The target is a DUF3768 domain-containing protein from Alphaproteobacteria.

Target sequence: MISETLTRAEQIARLNDRARQGLDRTALVNFTRACLAEFCSDDTPSGLLAQAEMMKAMRQHAFVNDAHGERDFGQMTFHDTPVWFKIDYYDIDLEYGSEDPADASITRRVITIMLPSDY

Starting nanobody, numbered sequentially along the chain: QVQLVESGGGMVQPGGSLRLSCAASGFPFPIYIMAWVRRAPGKGPEWVSTISVNGGSTYYADSVKGRFTISRDNAKNTLYLQMNSLKPEDTALYYCARGYGNVIALTVNGLAYWGQGTQVTVSS

In silico complex, binder last:
Amino acid sequence: MISETLTRAEQIARLNDRARQGLDRTALVNFTRACLAEFCSDDTPSGLLAQAEMMKAMRQHAFVNDAHGERDFGQMTFHDTPVWFKIDYYDIDLEYGSEDPADASITRRVITIMLPSDY
Amino acid sequence: QVQLVESGGGMVQPGGSLRLSCAASGFPFPIYIMAWVRRAPGKGPEWVSTISVNGGSTYYADSVKGRFTISRDNAKNTLYLQMNSLKPEDTALYYCARGYGNVIALTVNGLAYWGQGTQVTVSS
């Protein structure tokens, strides 16, 4: 049955997909210092390429065990090293959590690409 | 699967006290903010209180501030609500709720999963 009654988790997951795929202009994407240190040197072209490749891997990530149905957390492998990403839901001012993560107009998504030790 | 099981509700006279508990399982409890939400008869859900992941910050709706205290025990995966000086308007079904992560949520729609609730009835 296709209806306006998508589960709340799926409503949020679709917004997370847009953010992960670069289709949400208000989303922020960050790399932790540990993740950058592992794969990226002194802002060299190879470091920027590694960042782009990690973002590509995130865009292509297949959610196999998405127990909560939000597609907000992924565990990937990049150059034989685990790399994780997490999407958090903030209000527009980045002060507190969004009042409703299913409402894109009041939500700013922050994606953090990290090593497991950062979690 | 996320499970939140509330307990400790009951009938109490105005001015009385109750302590609610919420047993959590199916997720790593210490890394999520937790909250209490209530639903009074004939009304929609109302956010009551939120607690940070380590218990260091607590937040309350104006209607309960000074009377209710939220706490958590991360070793036991349990959330608590101490309710003092209860009033008839506190009569409601009280739900334990988990946030979407570690970011503080102060609204009903900022919370992800709810238990089935425990009834609190305040009447003379």

Every structure and change in binding described here is computed, not measured.

What's the binding verdict on N102S? Favorable: predicted binding is stronger. Asn102, in the binder's CDR3 loop, has no steady partner, whereas serine hydrogen bonds to the target's Asp88 through both backbone and side chain. A short hydroxyl probably suits this carboxylate on a target strand. In CDR1, Pro30 also gains contact with target Tyr119, and Ile31 with target Phe73 and Lys86, although some CDR3 contacts elsewhere are lost. This variant becomes the working design.

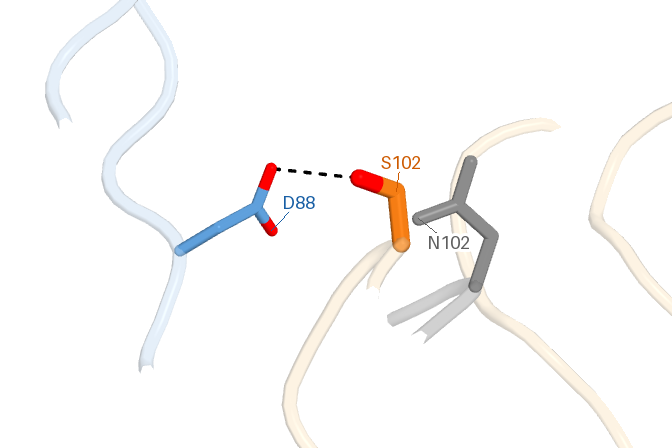
N102S beside target Asp88, with the old side chain in gray, the new one in orange and the target in blue. Throughout, dashed lines are the polar contacts of just the one model drawn; the discussion ignores those that don't recur across predictions.

Do I104T, L106P and T107I together hurt binding? Yes, predicted binding suffers badly. In the working design, CDR3 residues Ile104 and Leu106 rest against target Tyr96, Ile104 pairs its backbone with target Gly97, and Thr107 hydrogen bonds to target Glu99. The variant cannot be placed reliably on the target. Proline may distort the loop, and isoleucine lacks threonine's hydroxyl, but no single mutation can be blamed.

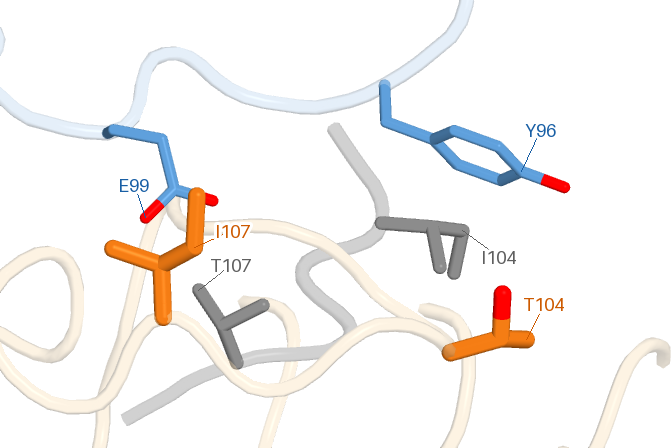
I104T and T107I laid onto the working design's pose, with target Tyr96 and Glu99.

Do G26Y, S102G and L106H weaken or strengthen the binder's grip? They are predicted to strengthen it. Gly102 keeps the backbone hydrogen bond to target Asp88, so the serine hydroxyl appears dispensable. His106 lies against target Tyr96 as leucine does, and Tyr26 in CDR1 only grazes target Ala67 and His68. Binder Tyr32 and Ile104 actually lose some packing, so the contacts leave the gain unexplained. All three mutations carry forward.

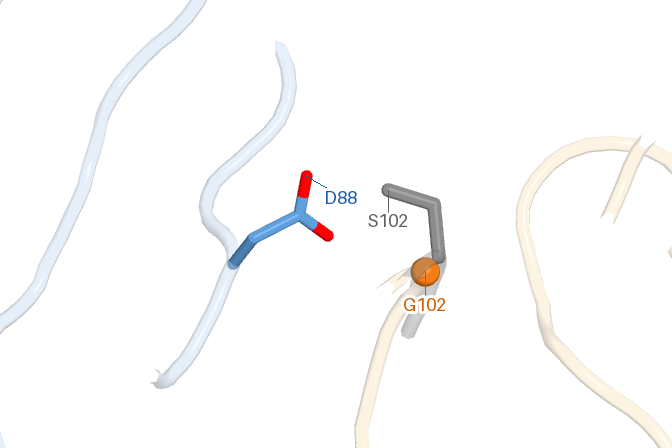
S102G next to target Asp88.

What's the verdict on Y26G, R98K and G101S? Favorable, with stronger binding expected. Gly101 in CDR3 hardly reaches target Asp88 and Tyr89, while serine nestles against both and hydrogen bonds to the Tyr89 backbone. Binder Ile104 also regains its packing on target Tyr96. These gains may outweigh the loss of Arg98's salt bridge to target Glu70, as Lys98 merely brushes target His68. Position 26 stays peripheral. The mutations arrive together, so none earns sole credit, and all enter the working design.

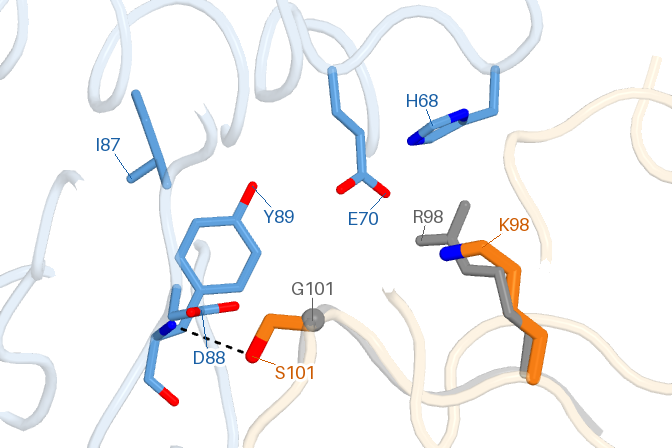
G101S and R98K among target His68, Glu70, Asp88 and Tyr89.

Would ordering G26W, V103I and T107R mean giving up binding? Yes, a great deal of it, by prediction. Ile103 keeps valine's target neighbors, Asp88, Tyr90, Tyr96 and Gly97, and Trp26 stays at the margin. Arg107, however, loses threonine's hydrogen bond to target Glu99: an opposite charge does not guarantee a salt bridge. The binder's Ser101 hydrogen bond also goes, as does the packing of Ile104 and His106 on target Tyr96, suggesting that CDR3 sits less snugly. The working design stays.

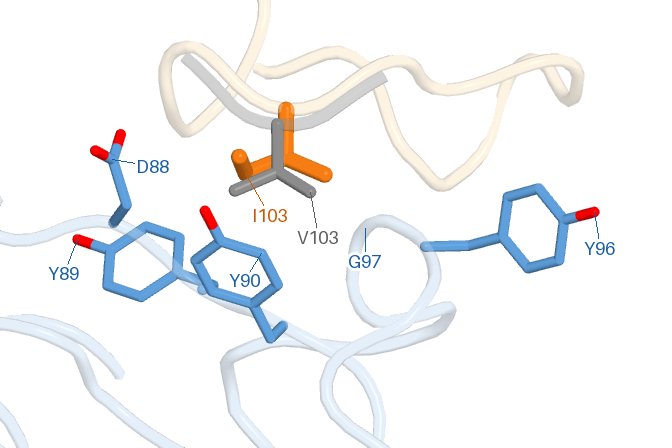
V103I with target Asp88, Tyr89, Tyr90, Tyr96 and Gly97.

Do F27R, I31M and K98V loosen or tighten the grip? They loosen it sharply in the prediction. Binder Ile31 normally fits against target Phe73, Lys86 and Tyr119, while Phe27 and Lys98 only skim target His68. No dependable pose emerges for the variant. Changing the side chain on that largely aromatic patch could be costly, or the other mutations could disturb the loops' shape. None is kept.

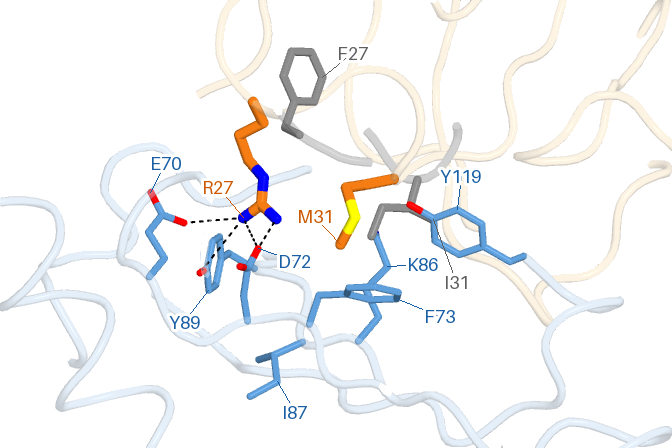
I31M and F27R, with target residues including Phe73, Lys86 and Tyr119.

How does binding fare with F27L, Y32A and S101A? It is predicted to be far weaker. In the working design, Tyr32 of CDR1 hydrogen bonds to target His68 and Asp72, and Ser101 to the backbone of target Tyr89, while Phe27 makes little contact. Alanines remove both hydroxyls, a plausible cause, though the variant's placement is too uncertain to show new contacts. The set is dropped.

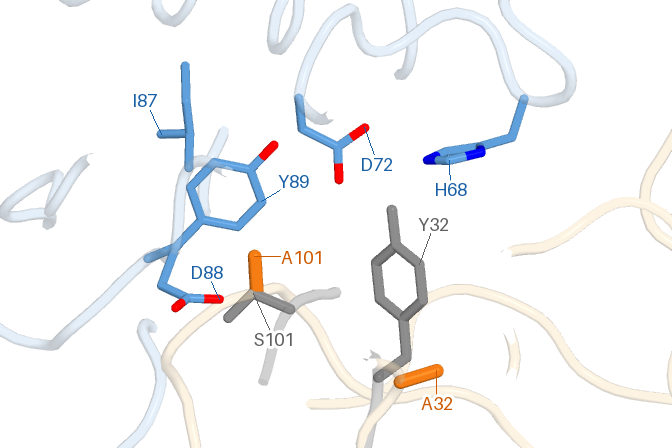
S101A and Y32A laid onto the working design's pose, near target His68, Asp72, Asp88 and Tyr89.

Does G26F on its own hurt binding? Yes, modelled binding falls steeply. Binder Gly26 scarcely meets target Ala67, and with phenylalanine there is no trustworthy pose. Glycine may allow a backbone shape that CDR1 needs here. Yet tyrosine appears at this position in an earlier improved variant, one with Arg98 and Gly101, so bulk alone is no explanation and the surrounding sequence may matter. Gly26 stays.

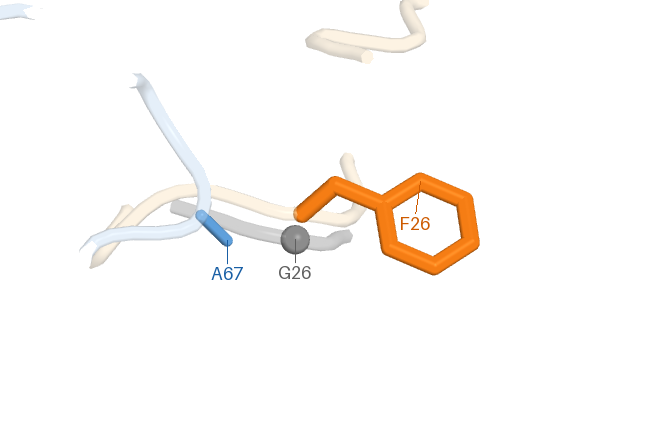
G26F near target Ala67.

Is the grip weaker or stronger with P30M, Y100L and S101D? Much weaker, the prediction says. Binder Pro30 ordinarily leans on target Tyr119, and Tyr100 hydrogen bonds to target Arg8 while lying against Ile12, Tyr89 and Pro101. Leucine cannot make that bond, and aspartate in place of Ser101 would bring a negative charge beside target Asp88. Without a reliable pose these remain inferences, and the working design is unchanged.

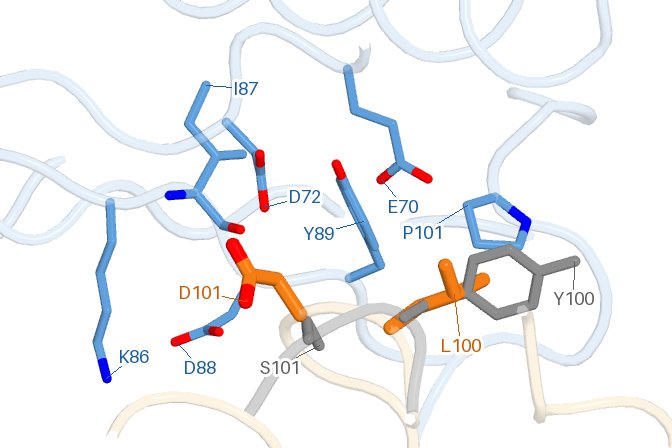
Y100L and S101D laid onto the working design's pose, with target residues including Asp88, Tyr89 and Pro101.

What's the binding verdict on Y113H? Unfavorable: weaker predicted binding. Tyr113, at the end of CDR3, presses against target His68 and hydrogen bonds to its backbone. Histidine holds no lasting contact with the target, probably because the shorter side chain cannot span the distance that tyrosine's ring and hydroxyl cover. Tyrosine is retained.

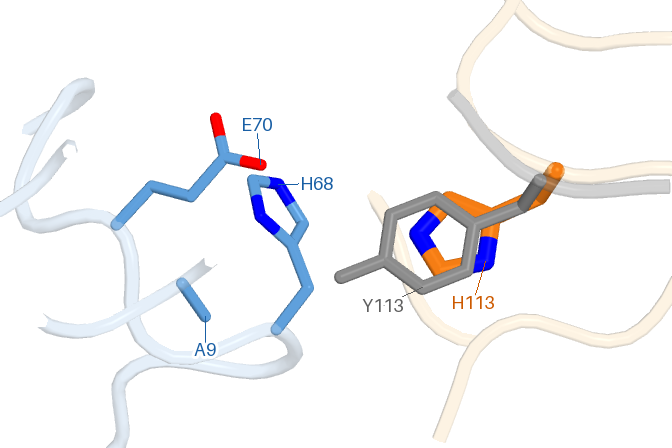
Y113H with target Ala9, His68 and Glu70.

Is there a binding cost to P30I, I31V and N109D? Yes, binding is expected to suffer. The CDR1 packing survives: Val31 keeps isoleucine's partners, and Ile30 touches target Trp84 as well as Tyr119. In CDR3, though, a neutral Asn109 that hardly meets target Glu99 becomes an aspartate right beside it. Repulsion between the acids is a reasonable suspect, although this variant does not isolate it. None of the mutations carries forward.

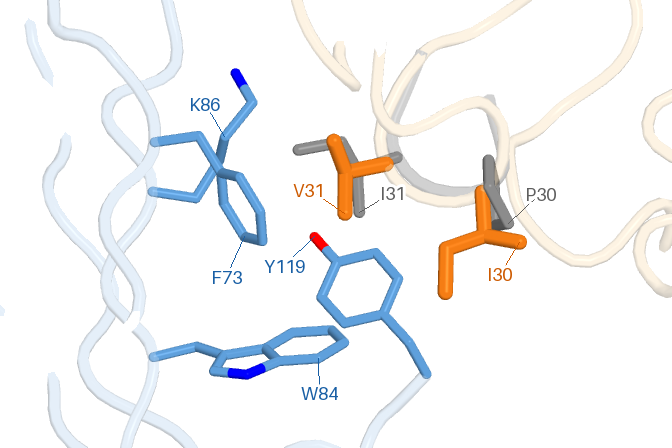
I31V and P30I with target Phe73, Trp84, Lys86 and Tyr119.

Does Y100R weaken or strengthen the hold on the target? It greatly weakens the computed hold. Arginine still lies against target Ile12 and Tyr89 and even forms a salt bridge with Glu70. But it loses tyrosine's contact with target Pro101, and replaces the hydrogen bond to target Arg8 with a nearby like charge. Binder Val103 and Ile104 also slip off target Tyr96. The site seems to prefer a neutral aromatic, and Tyr100 stays.

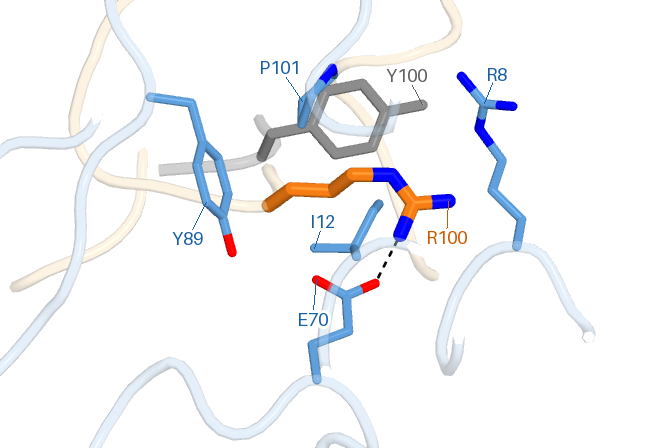
Y100R among target Arg8, Ile12, Glu70, Tyr89 and Pro101.

Where does H106M leave binding? Far weaker, according to the prediction. Both histidine and methionine sit against target Tyr96, so the contacts do not account for the drop. A flat, polar ring may suit this spot better than a flexible chain, which would fit the earlier gain when histidine replaces leucine alongside other mutations. The working design keeps His106.

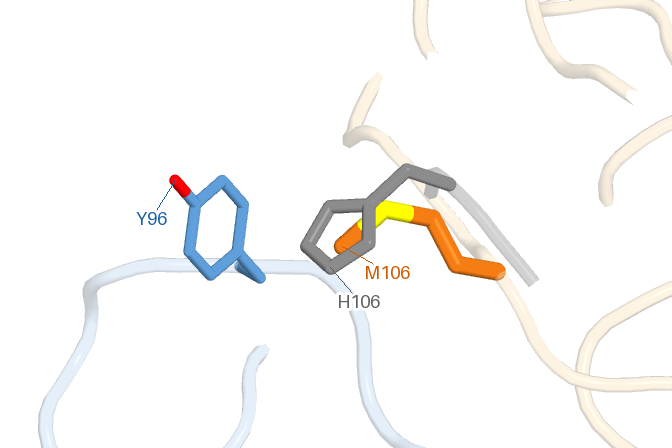
H106M beside target Tyr96.

Before I31L, I104W and T107K go on an order sheet, do they hurt binding? Yes, predicted binding declines. Leu31 keeps isoleucine's contacts with target Phe73, Lys86 and Tyr119. Trp104 preserves the backbone pairing with target Gly97 but no longer rests on Tyr96, and Lys107 loses threonine's hydrogen bond to target Glu99 without finding another partner. Those CDR3 losses are the likelier cause, and the variant is set aside.

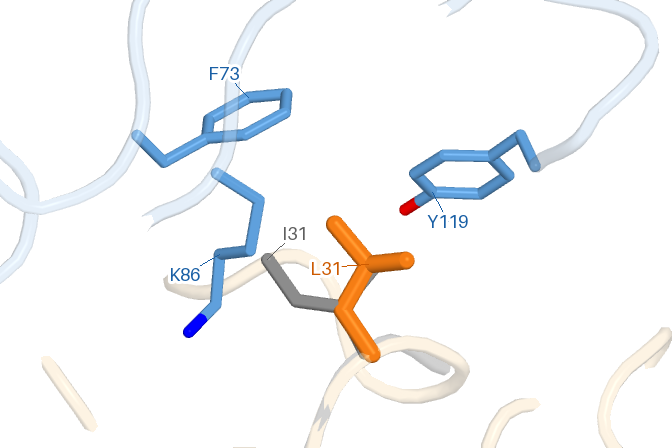
I31L with target Phe73, Lys86 and Tyr119.

Which way do G26I, I31Y and T107R move the grip? Toward much weaker predicted binding. The variant has no convincing pose, leaving only the old contacts as a guide. Tyrosine may be too large for Ile31's place against target Phe73, Lys86 and Tyr119, arginine removes the hydroxyl that bonds to target Glu99, and isoleucine may restrict the backbone at position 26. The working design stands.

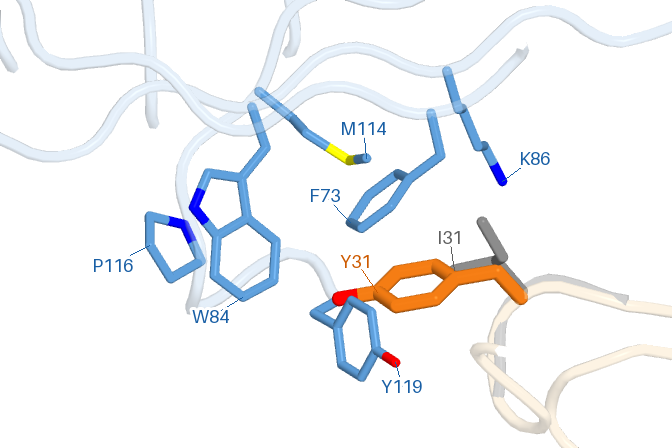
I31Y laid onto the working design's pose, with target residues including Phe73, Trp84, Lys86 and Tyr119.

What's the verdict on Y32W? Strongly unfavorable for modelled binding. Binder Tyr32 lies against target His68 and hydrogen bonds to it and to Asp72, whereas the tryptophan variant cannot be positioned with confidence. Tyrosine's hydroxyl can both donate and accept hydrogen bonds, while the larger indole offers only a donor, in a different place. Being aromatic is apparently not enough, so Tyr32 remains.

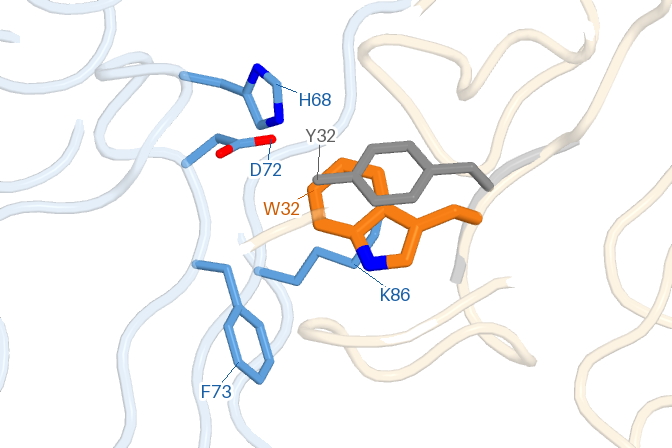
Y32W with target His68, Asp72, Phe73 and Lys86.

Does binding suffer with F27T, Y32M and Y100V? Yes, the predicted loss is large. Binder Phe27 is marginal to the interface, but Tyr32 hydrogen bonds to target His68 and Asp72, and Tyr100 to target Arg8. Methionine and valine supply neither rings nor hydroxyls, which probably matters, though the variant yields no pose firm enough to inspect. It is not kept.

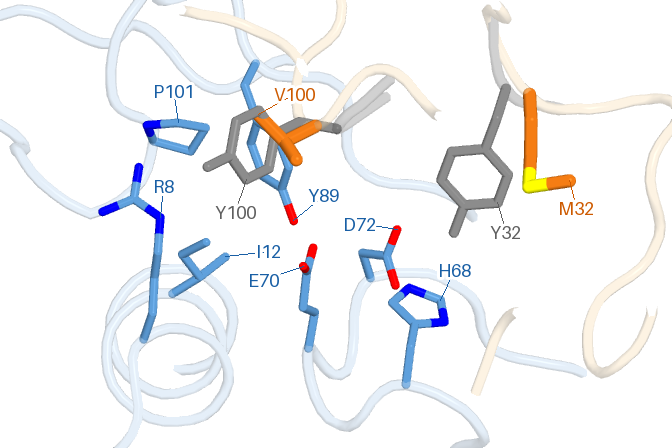
Y100V and Y32M laid onto the working design's pose, with target residues including Arg8, His68, Asp72 and Tyr89.

The best design overall carries R98K, G101S, N102G and L106H, with position 26 back at its original glycine. It is predicted to bind far better than the starting nanobody, and its interface is modelled with confidence.

Final sequence: QVQLVESGGGMVQPGGSLRLSCAASGFPFPIYIMAWVRRAPGKGPEWVSTISVNGGSTYYADSVKGRFTISRDNAKNTLYLQMNSLKPEDTALYYCAKGYSGVIAHTVNGLAYWGQGTQVTVSS

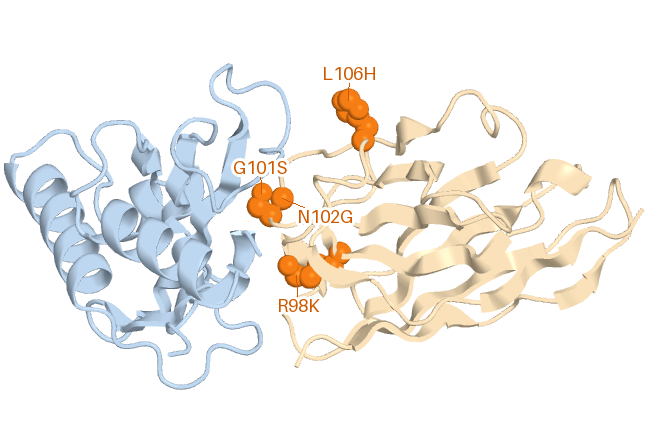
The whole final complex, with the target in pale blue, the binder in pale orange and side chains that differ from the start as orange spheres.

The predictions favor a binder whose CDR3 fits closely along the target's Asp88 to Tyr90 strand and Tyr96 to Glu99 loop. Binder position 100 does best as tyrosine, which combines broad packing with a hydrogen bond to target Arg8. Small residues follow, with Ser101 bonding to the backbone of target Tyr89 and Gly102 offering its own backbone to target Asp88. Binder Val103, Ile104 and His106 gather around target Tyr96, Ile104 pairs backbones with target Gly97, and the short, polar Thr107 meets target Glu99.

Around that core, the predictions favor binder tyrosines at 32 and 113 to hold target His68, and compact nonpolar residues at 30 and 31 for the target's Phe73 and Tyr119 patch. They argue against replacing those tyrosines, His106 or, in this sequence, Gly26. Like charges near target Arg8, Asp88 or Glu99 and long basic side chains at binder position 107 also look best avoided, though only the change near Arg8 is tested alone.